Biochemist: The target is a PilZ domain-containing protein from Desulfobacula: MIDKLSIIRQILDTDEETDKKILSVLASAKCESEIKGAKIHIEDRTCSRKSIFMEAKINTGKETIFAETENISLGGVFIKTEKKIAKGEDIAIRLISPSGDEFSFISKVVRVDNEGIGVMIKTISPSHQTEFNRFVNQL

The starting minibinder is: GPAEEAARLERLARYFMRLVDRYAAAQERGDELRMQRLHLMMRQVYAFVRESQRPEFYRQLQELVAAQ

A model of the two together, with the target as the first chain:
């Protein structure tokens, strides 16, 4: 039996130094090649991807999958999942930001690898478009 | 206003609780990387709870656990 109050107390009592250590571990586990560190000399002005862990609810039409994002941009999302979702498939995604805001959109799977899927955002609800853009740009 | 702030806090507590549920499930499976990602997600949610509201946030989490 897992004690959920114990989990809650642990999370609420964690200090920022522990959070930084966890982030460091996750960066290492992501496989060396993903680290873009200070060695990147010229930070370009493109709409680059921002690293963020958010809850993602994926609806493939056949099943609902709960997963986490790895990164996000104005046009796309990479989602870590063990589920096999075919390249080219259209899927509905709902993201929940750390502030509790939700963004729903239709996406196409454009990349599949052993850690997850990359999706291109095709349609975002009109009520969420401005909020989504603001959220991503603030990251 | 005050009613909107209360509703937002309740939404954050329910969302946090879903993350706790997923953390507990990952713990039962020994999925440590997922536990670590969920840890950071919960910390991010908590950072959006105003300091003055944190006691009430915790009280709501206690209620949600008790209701399960």
């Amino acid at each position: 039996m897992i004690d959920k109050l114990s989990i809650i107390r642990q999370i609420l009592d964690t200090d920022e130094e522990t959070d930084k250590k966890i982030l460091s571990v996750l960066a290492s586990a992501k496989c060396e090649s993903e680290i873009k560190g200070a060695k990147i000399h010229i930070e370009d002005r493109t709409c680059s991807r921002k690293s963020i862990f958010m809850e993602a609810k994926i609806n493939t039409g056949k099943e609902t999958i709960f997963a986490e994002t790895e990164n996000i941009s104005l046009g796309g999302v990479f989602i870590k999942t063990e589920k096999k979702i075919a390249k080219g498939e259209d899927i509905a995604i709902r993201l929940i930001s750390p502030s509790g805001d939700e963004f729903s959109f239709i996406s196409k799977v454009v990349r599949v690898d052993n850690e997850g899927i990359g999706v291109m955002i095709k349609t975002i609800s009109p009520s969420h478009q401005t909020e989504f853009n603001r959220f991503v740009n603030q990251l | 206003g005050p009613a909107e702030e209360a509703a937002r806090l309740e939404r954050l507590a329910r969302y946090f609780m879903r993350l706790v549920d997923r953390y507990a499930a990952a713990q039962e499976r020994g999925d440590e990387l997922r536990m670590q990602r969920l840890h950071l997600m919960m910390r991010q949610v908590y950072a959006f709870v105003r300091e003055s509201q944190r006691p009430e946030f915790y009280r709501q989490l206690q209620e949600l656990v008790a209701a399960q």

Structural biologist: All structures and binding outcomes here are computed predictions, not assay results.

Biochemist: The first round introduces Q36G and L40I into the binder. What happens to binding?

Structural biologist: Predicted binding increases greatly, and both replacements enter the parent sequence. In helix 2, Q36 rests against target I22 and L26, which glycine only grazes. I40 keeps leucine's target partners, D19, I22, L23 and F53, and binder L33 gains target L26. The helix may sit more snugly, but neither replacement can be credited alone.

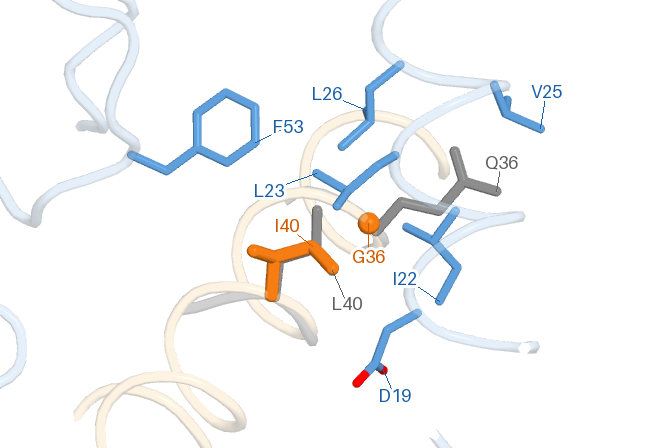
L40I and Q36G, with old side chains gray, new ones orange, and target residues including I22, L23, L26 and F53 blue. These views use one predicted model apiece and draw its polar contacts as dashes; the discussion ignores those that don't recur across predictions.

Biochemist: If R37N and F48H were made, would binding suffer?

Structural biologist: Yes, predicted binding would suffer badly. In helix 2, R37 lies against target L26, F53 and K80 and forms a salt bridge with E68; asparagine keeps only L26. H48 retains phenylalanine's contacts with target P98 and S99, so suspicion falls on R37N.

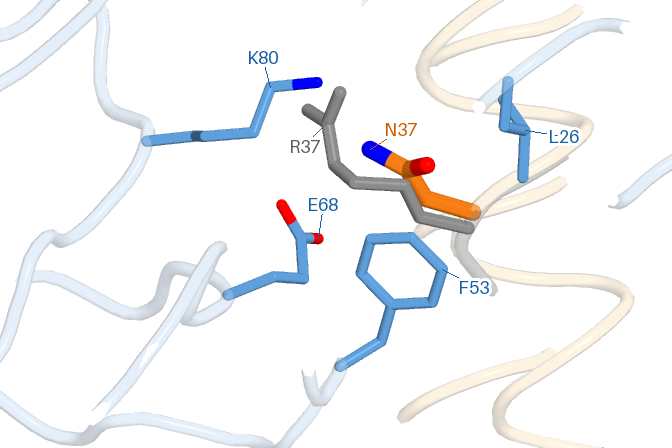
R37N with target L26, F53, E68 and K80.

Biochemist: Is the Q44L variant a poorer binder than the parent sequence?

Structural biologist: Yes, a far poorer one in the prediction. Q44 in helix 2 touches target P98, whereas leucine finds no lasting partner. The binder shifts, and its L12 and Y15 lose contacts too. Extra hydrophobicity apparently cannot substitute for glutamine's fit.

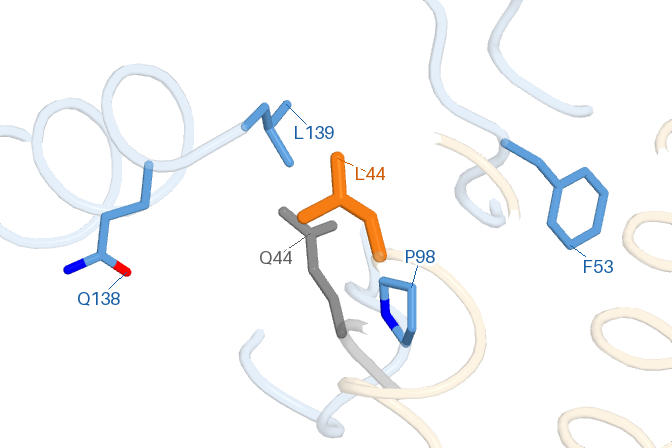
Q44L with target F53, P98, Q138 and L139.

Biochemist: How does R37N alone affect the thermodynamic favourability of binding?

Structural biologist: Computed favourability goes down sharply. Asparagine hydrogen-bonds to target S51 but gives up F53, K80 and the E68 salt bridge, and helix 1 contacts rearrange. This replacement suffices for a large loss, probably because arginine supplies both reach and charge.

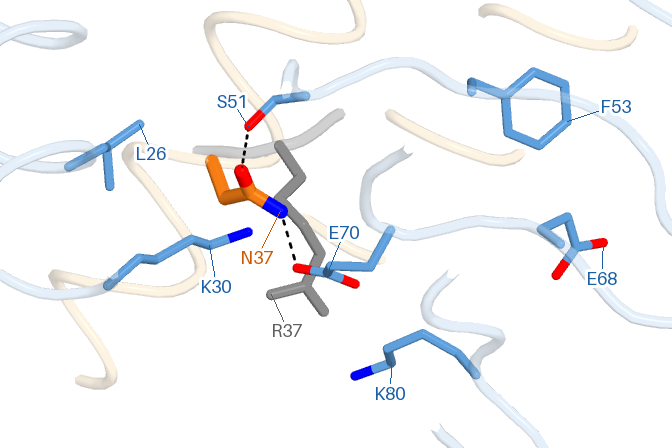
R37N with target L26, S51, F53, E68 and K80.

Biochemist: Suppose R18K and G36P go in together. What happens?

Structural biologist: Predicted binding decreases greatly. R18 in helix 1 forms a salt bridge with target E55 that lysine fails to keep. P36, like glycine, only skims target I22 and L26, but proline may distort helix 2. Either replacement could be responsible.

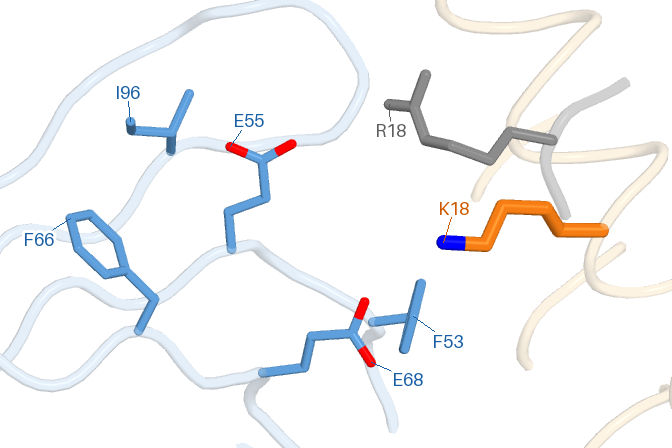
R18K with target E55, F66 and E68.

Biochemist: Would binding suffer with Y15I?

Structural biologist: Yes, severely, by prediction. Y15 in helix 1 lies against target E55 and I96. Isoleucine meets F53 and P98 instead, and binder R22 loses its salt bridge to target E55. The long aromatic side chain may help position this helix.

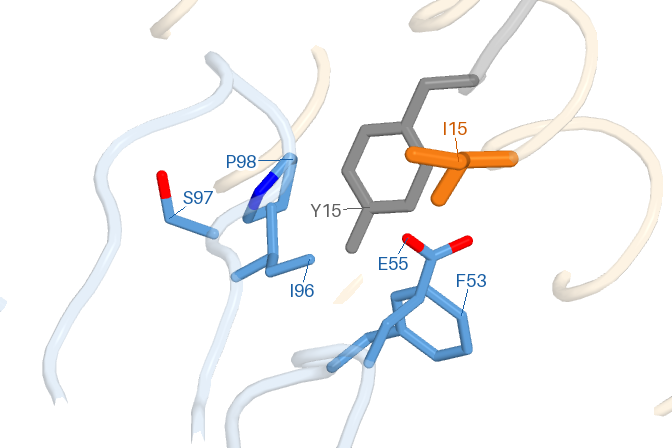
Y15I with target F53, E55, I96 and P98.

Biochemist: Is the A47R variant a poorer binder?

Structural biologist: No, it is predicted to be about equivalent. A47 in helix 2 has no stable partner, while arginine pairs with target D19. That salt bridge may only repay the cost of desolvating and ordering arginine. The parent sequence keeps alanine.

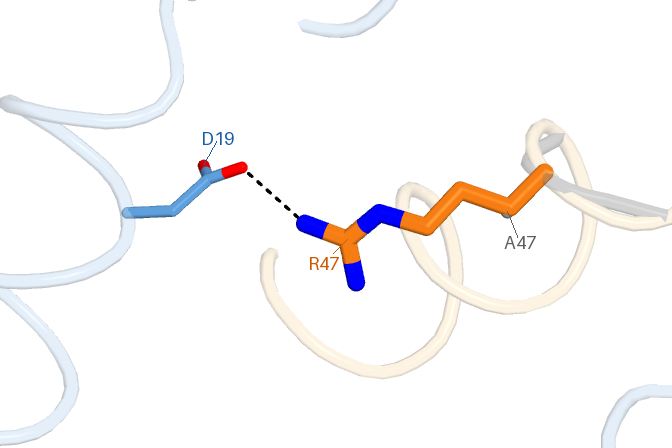
A47R with target D19.

Biochemist: How does F48H alone affect the favourability of binding?

Structural biologist: It goes up in the prediction, and H48 joins the parent sequence. Both rings sit against target P98 and S99, so the contacts don't explain the gain, though a smaller, polar ring may suit that loop. In the earlier paired round, R37N apparently masked the benefit.

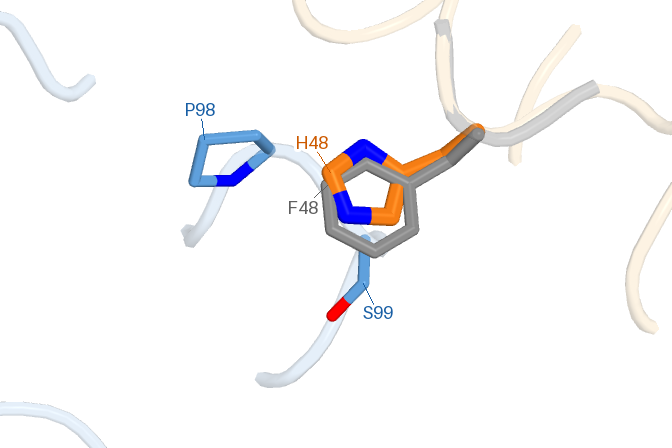
F48H with target P98 and S99.

Biochemist: What happens to binding with L61F?

Structural biologist: Predicted binding decreases. Either side chain touches target I8 from helix 3, but binder Y58 loses its hydrogen bond to target R9. The bulkier ring may nudge its neighbour aside.

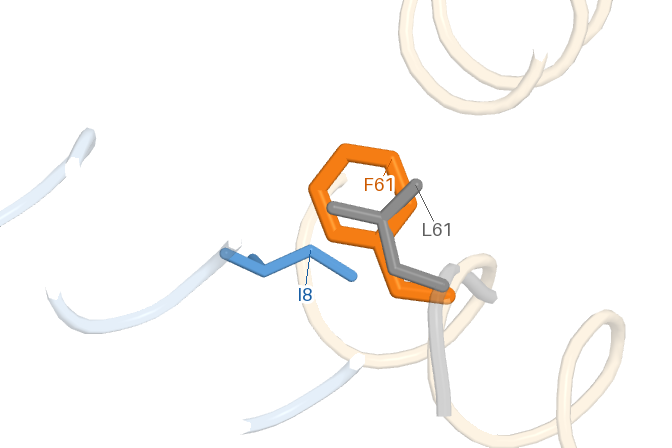
L61F with target I8.

Biochemist: If D21E were made, would binding suffer?

Structural biologist: No, it is expected to hold roughly steady. Both acids form a salt bridge from helix 1 to target K4, and glutamate also lies against that lysine. Charge seems to matter more than length. D21 stays.

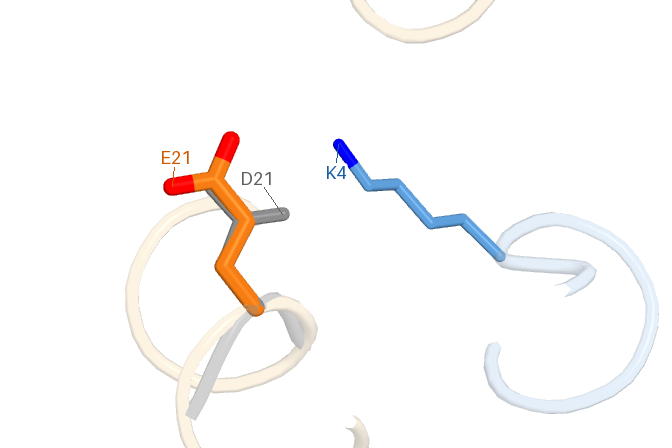
D21E with target K4.

Biochemist: Does a round with Q27N and H39V give a poorer binder?

Structural biologist: Yes, poorer as modelled. Q27 in helix 1 only brushes target I2 and I7, and asparagine makes no persistent contact. In helix 2, valine keeps target I11 and I22 but loses histidine's contact with T14 and hydrogen bond to D19. That looks the likelier cause, though it isn't isolated.

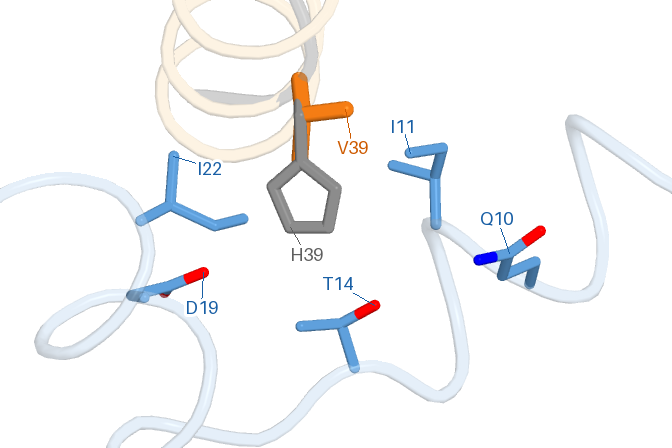
H39V with target I11, T14, D19 and I22.

Biochemist: How is favourability affected by V65D?

Structural biologist: It is essentially unaffected in the prediction. V65 in helix 3 rests on target L5, while aspartate scarcely reaches K4 and L5. Binder M17 gains target I8, which may compensate. The replacement isn't carried forward.

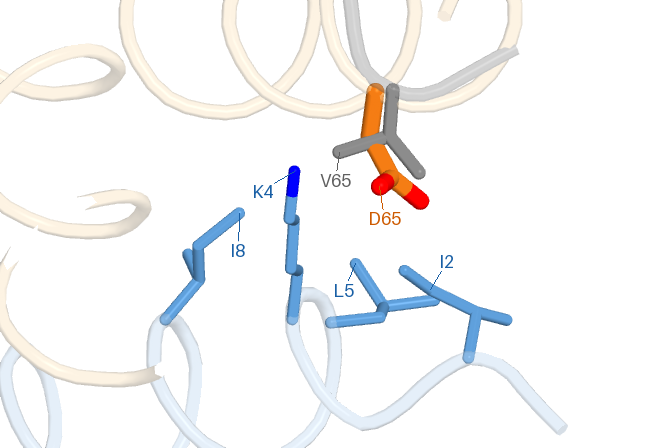
V65D with target K4, L5 and I8.

Biochemist: Suppose R18H is introduced. What happens to binding?

Structural biologist: Predicted binding increases, and the parent sequence takes H18. Histidine trades the salt bridge with target E55 for a hydrogen bond and nestles against E55 and F66. Binder R22 also gains a hydrogen bond to the target's F66 backbone. A polar ring seems to serve better here than a flexible positive charge.

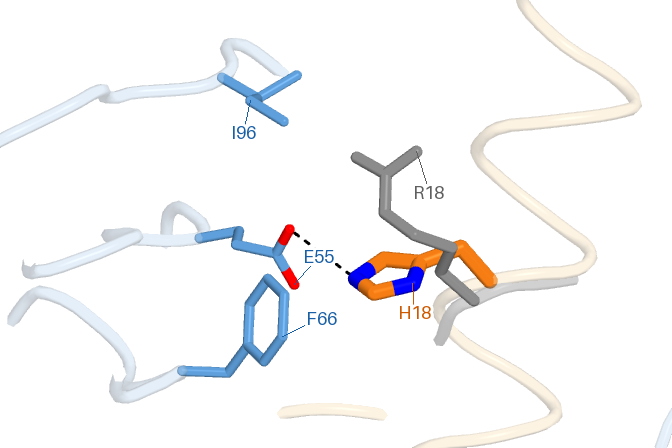
R18H with target E55, F66 and I96.

Biochemist: Would binding suffer with F16L?

Structural biologist: Yes, it is predicted to. F16 in helix 1 covers target I11 and L12, whereas leucine just grazes L12. Binder Y23 also loses its hydrogen bond to target Q10. Leucine is probably too small to span this hydrophobic patch.

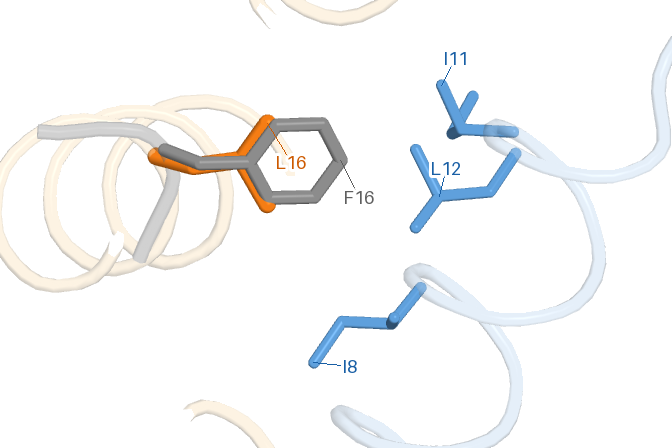
F16L with target I8, I11 and L12.

Biochemist: Is the E28D variant a poorer binder?

Structural biologist: No, about equivalent as computed. E28 in helix 1 touches target I2, and the shorter aspartate loses that contact, suggesting it contributes little. The parent sequence is unchanged.

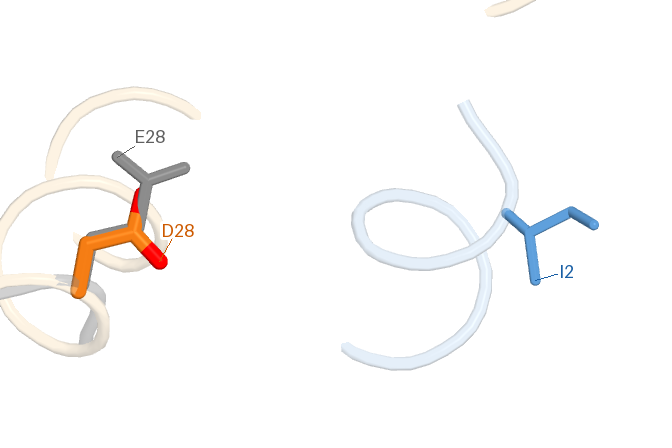
E28D with target I2.

Biochemist: How do V20A and L33K together affect favourability?

Structural biologist: Predicted favourability goes down. V20 in helix 1 fits against target K4, I7 and I8, while alanine hardly reaches I8. In helix 2, lysine keeps target L26 but loses leucine's contact with A29. Both reduce nonpolar packing, so either could contribute.

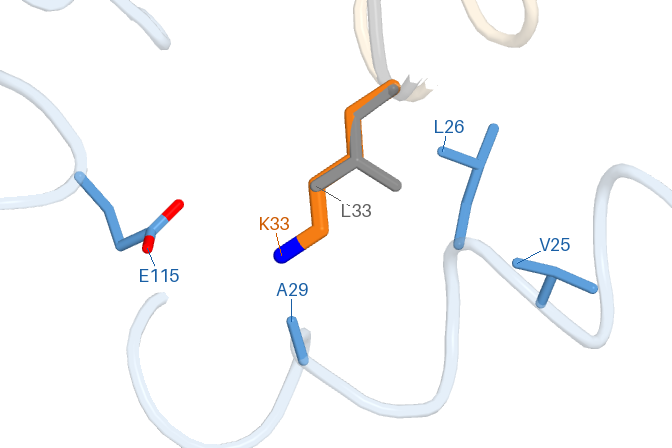
L33K with target V25, L26 and A29.

Biochemist: What happens to binding with R43N?

Structural biologist: Predicted binding decreases. From helix 2, R43 hydrogen-bonds to the target backbone at I11 and T14 and forms a salt bridge with D19. Asparagine touches T14 and hydrogen-bonds to D19, while binder H39 loses its own bond to that aspartate. A short, neutral amide seems unable to sustain the network.

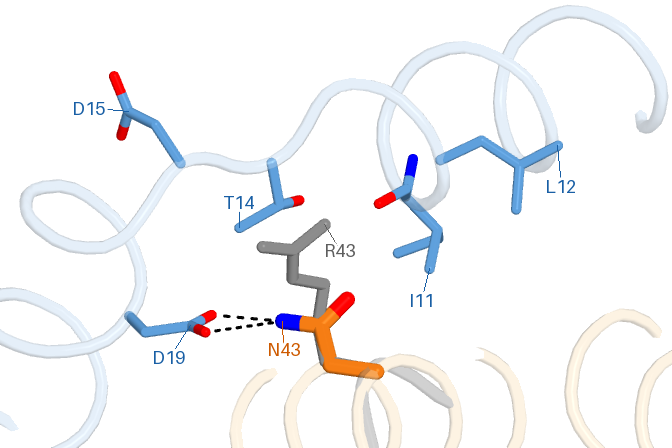
R43N with target I11, T14 and D19.

Biochemist: Which design comes out best overall?

Structural biologist: The one carrying R18H, Q36G, L40I and F48H. It has a confidently modelled interface and is predicted to bind far better than the start: GPAEEAARLERLARYFMHLVDRYAAAQERGDELRMGRLHIMMRQVYAHVRESQRPEFYRQLQELVAAQ

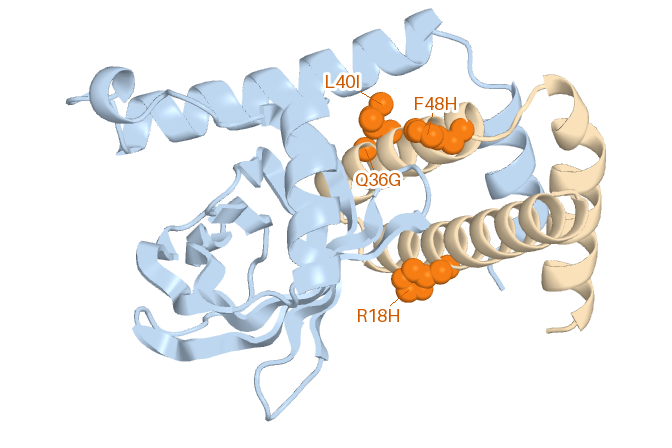
The final complex, with the target pale blue, the binder pale orange and side chains that differ from the start as orange spheres.

Biochemist: So what does this target want from a binder?

Structural biologist: In helix 1, the predictions favour rings: Y15 against target E55 and I96, F16 over I11 and L12, and H18 beside E55 and F66. In helix 2, they favour long, positive R37 and R43, reaching target E68 and D19 respectively, and polar Q44 and H48 at the target's P98 loop. Binder G36 with I40 is favoured as a pair, while support for hydrophobic V20 and L33 and hydrogen-bonding H39 also comes only from paired replacements.

Binder positions 21, 28, 47 and 65 tolerate the replacements tried, without predicted gain. The predictions argue against shortening arginines 37 and 43, trading the aromatics at 15 and 16 for aliphatic side chains, or placing leucine at 44 or phenylalanine at 61. They also disfavour lysine at 18 combined with proline at 36.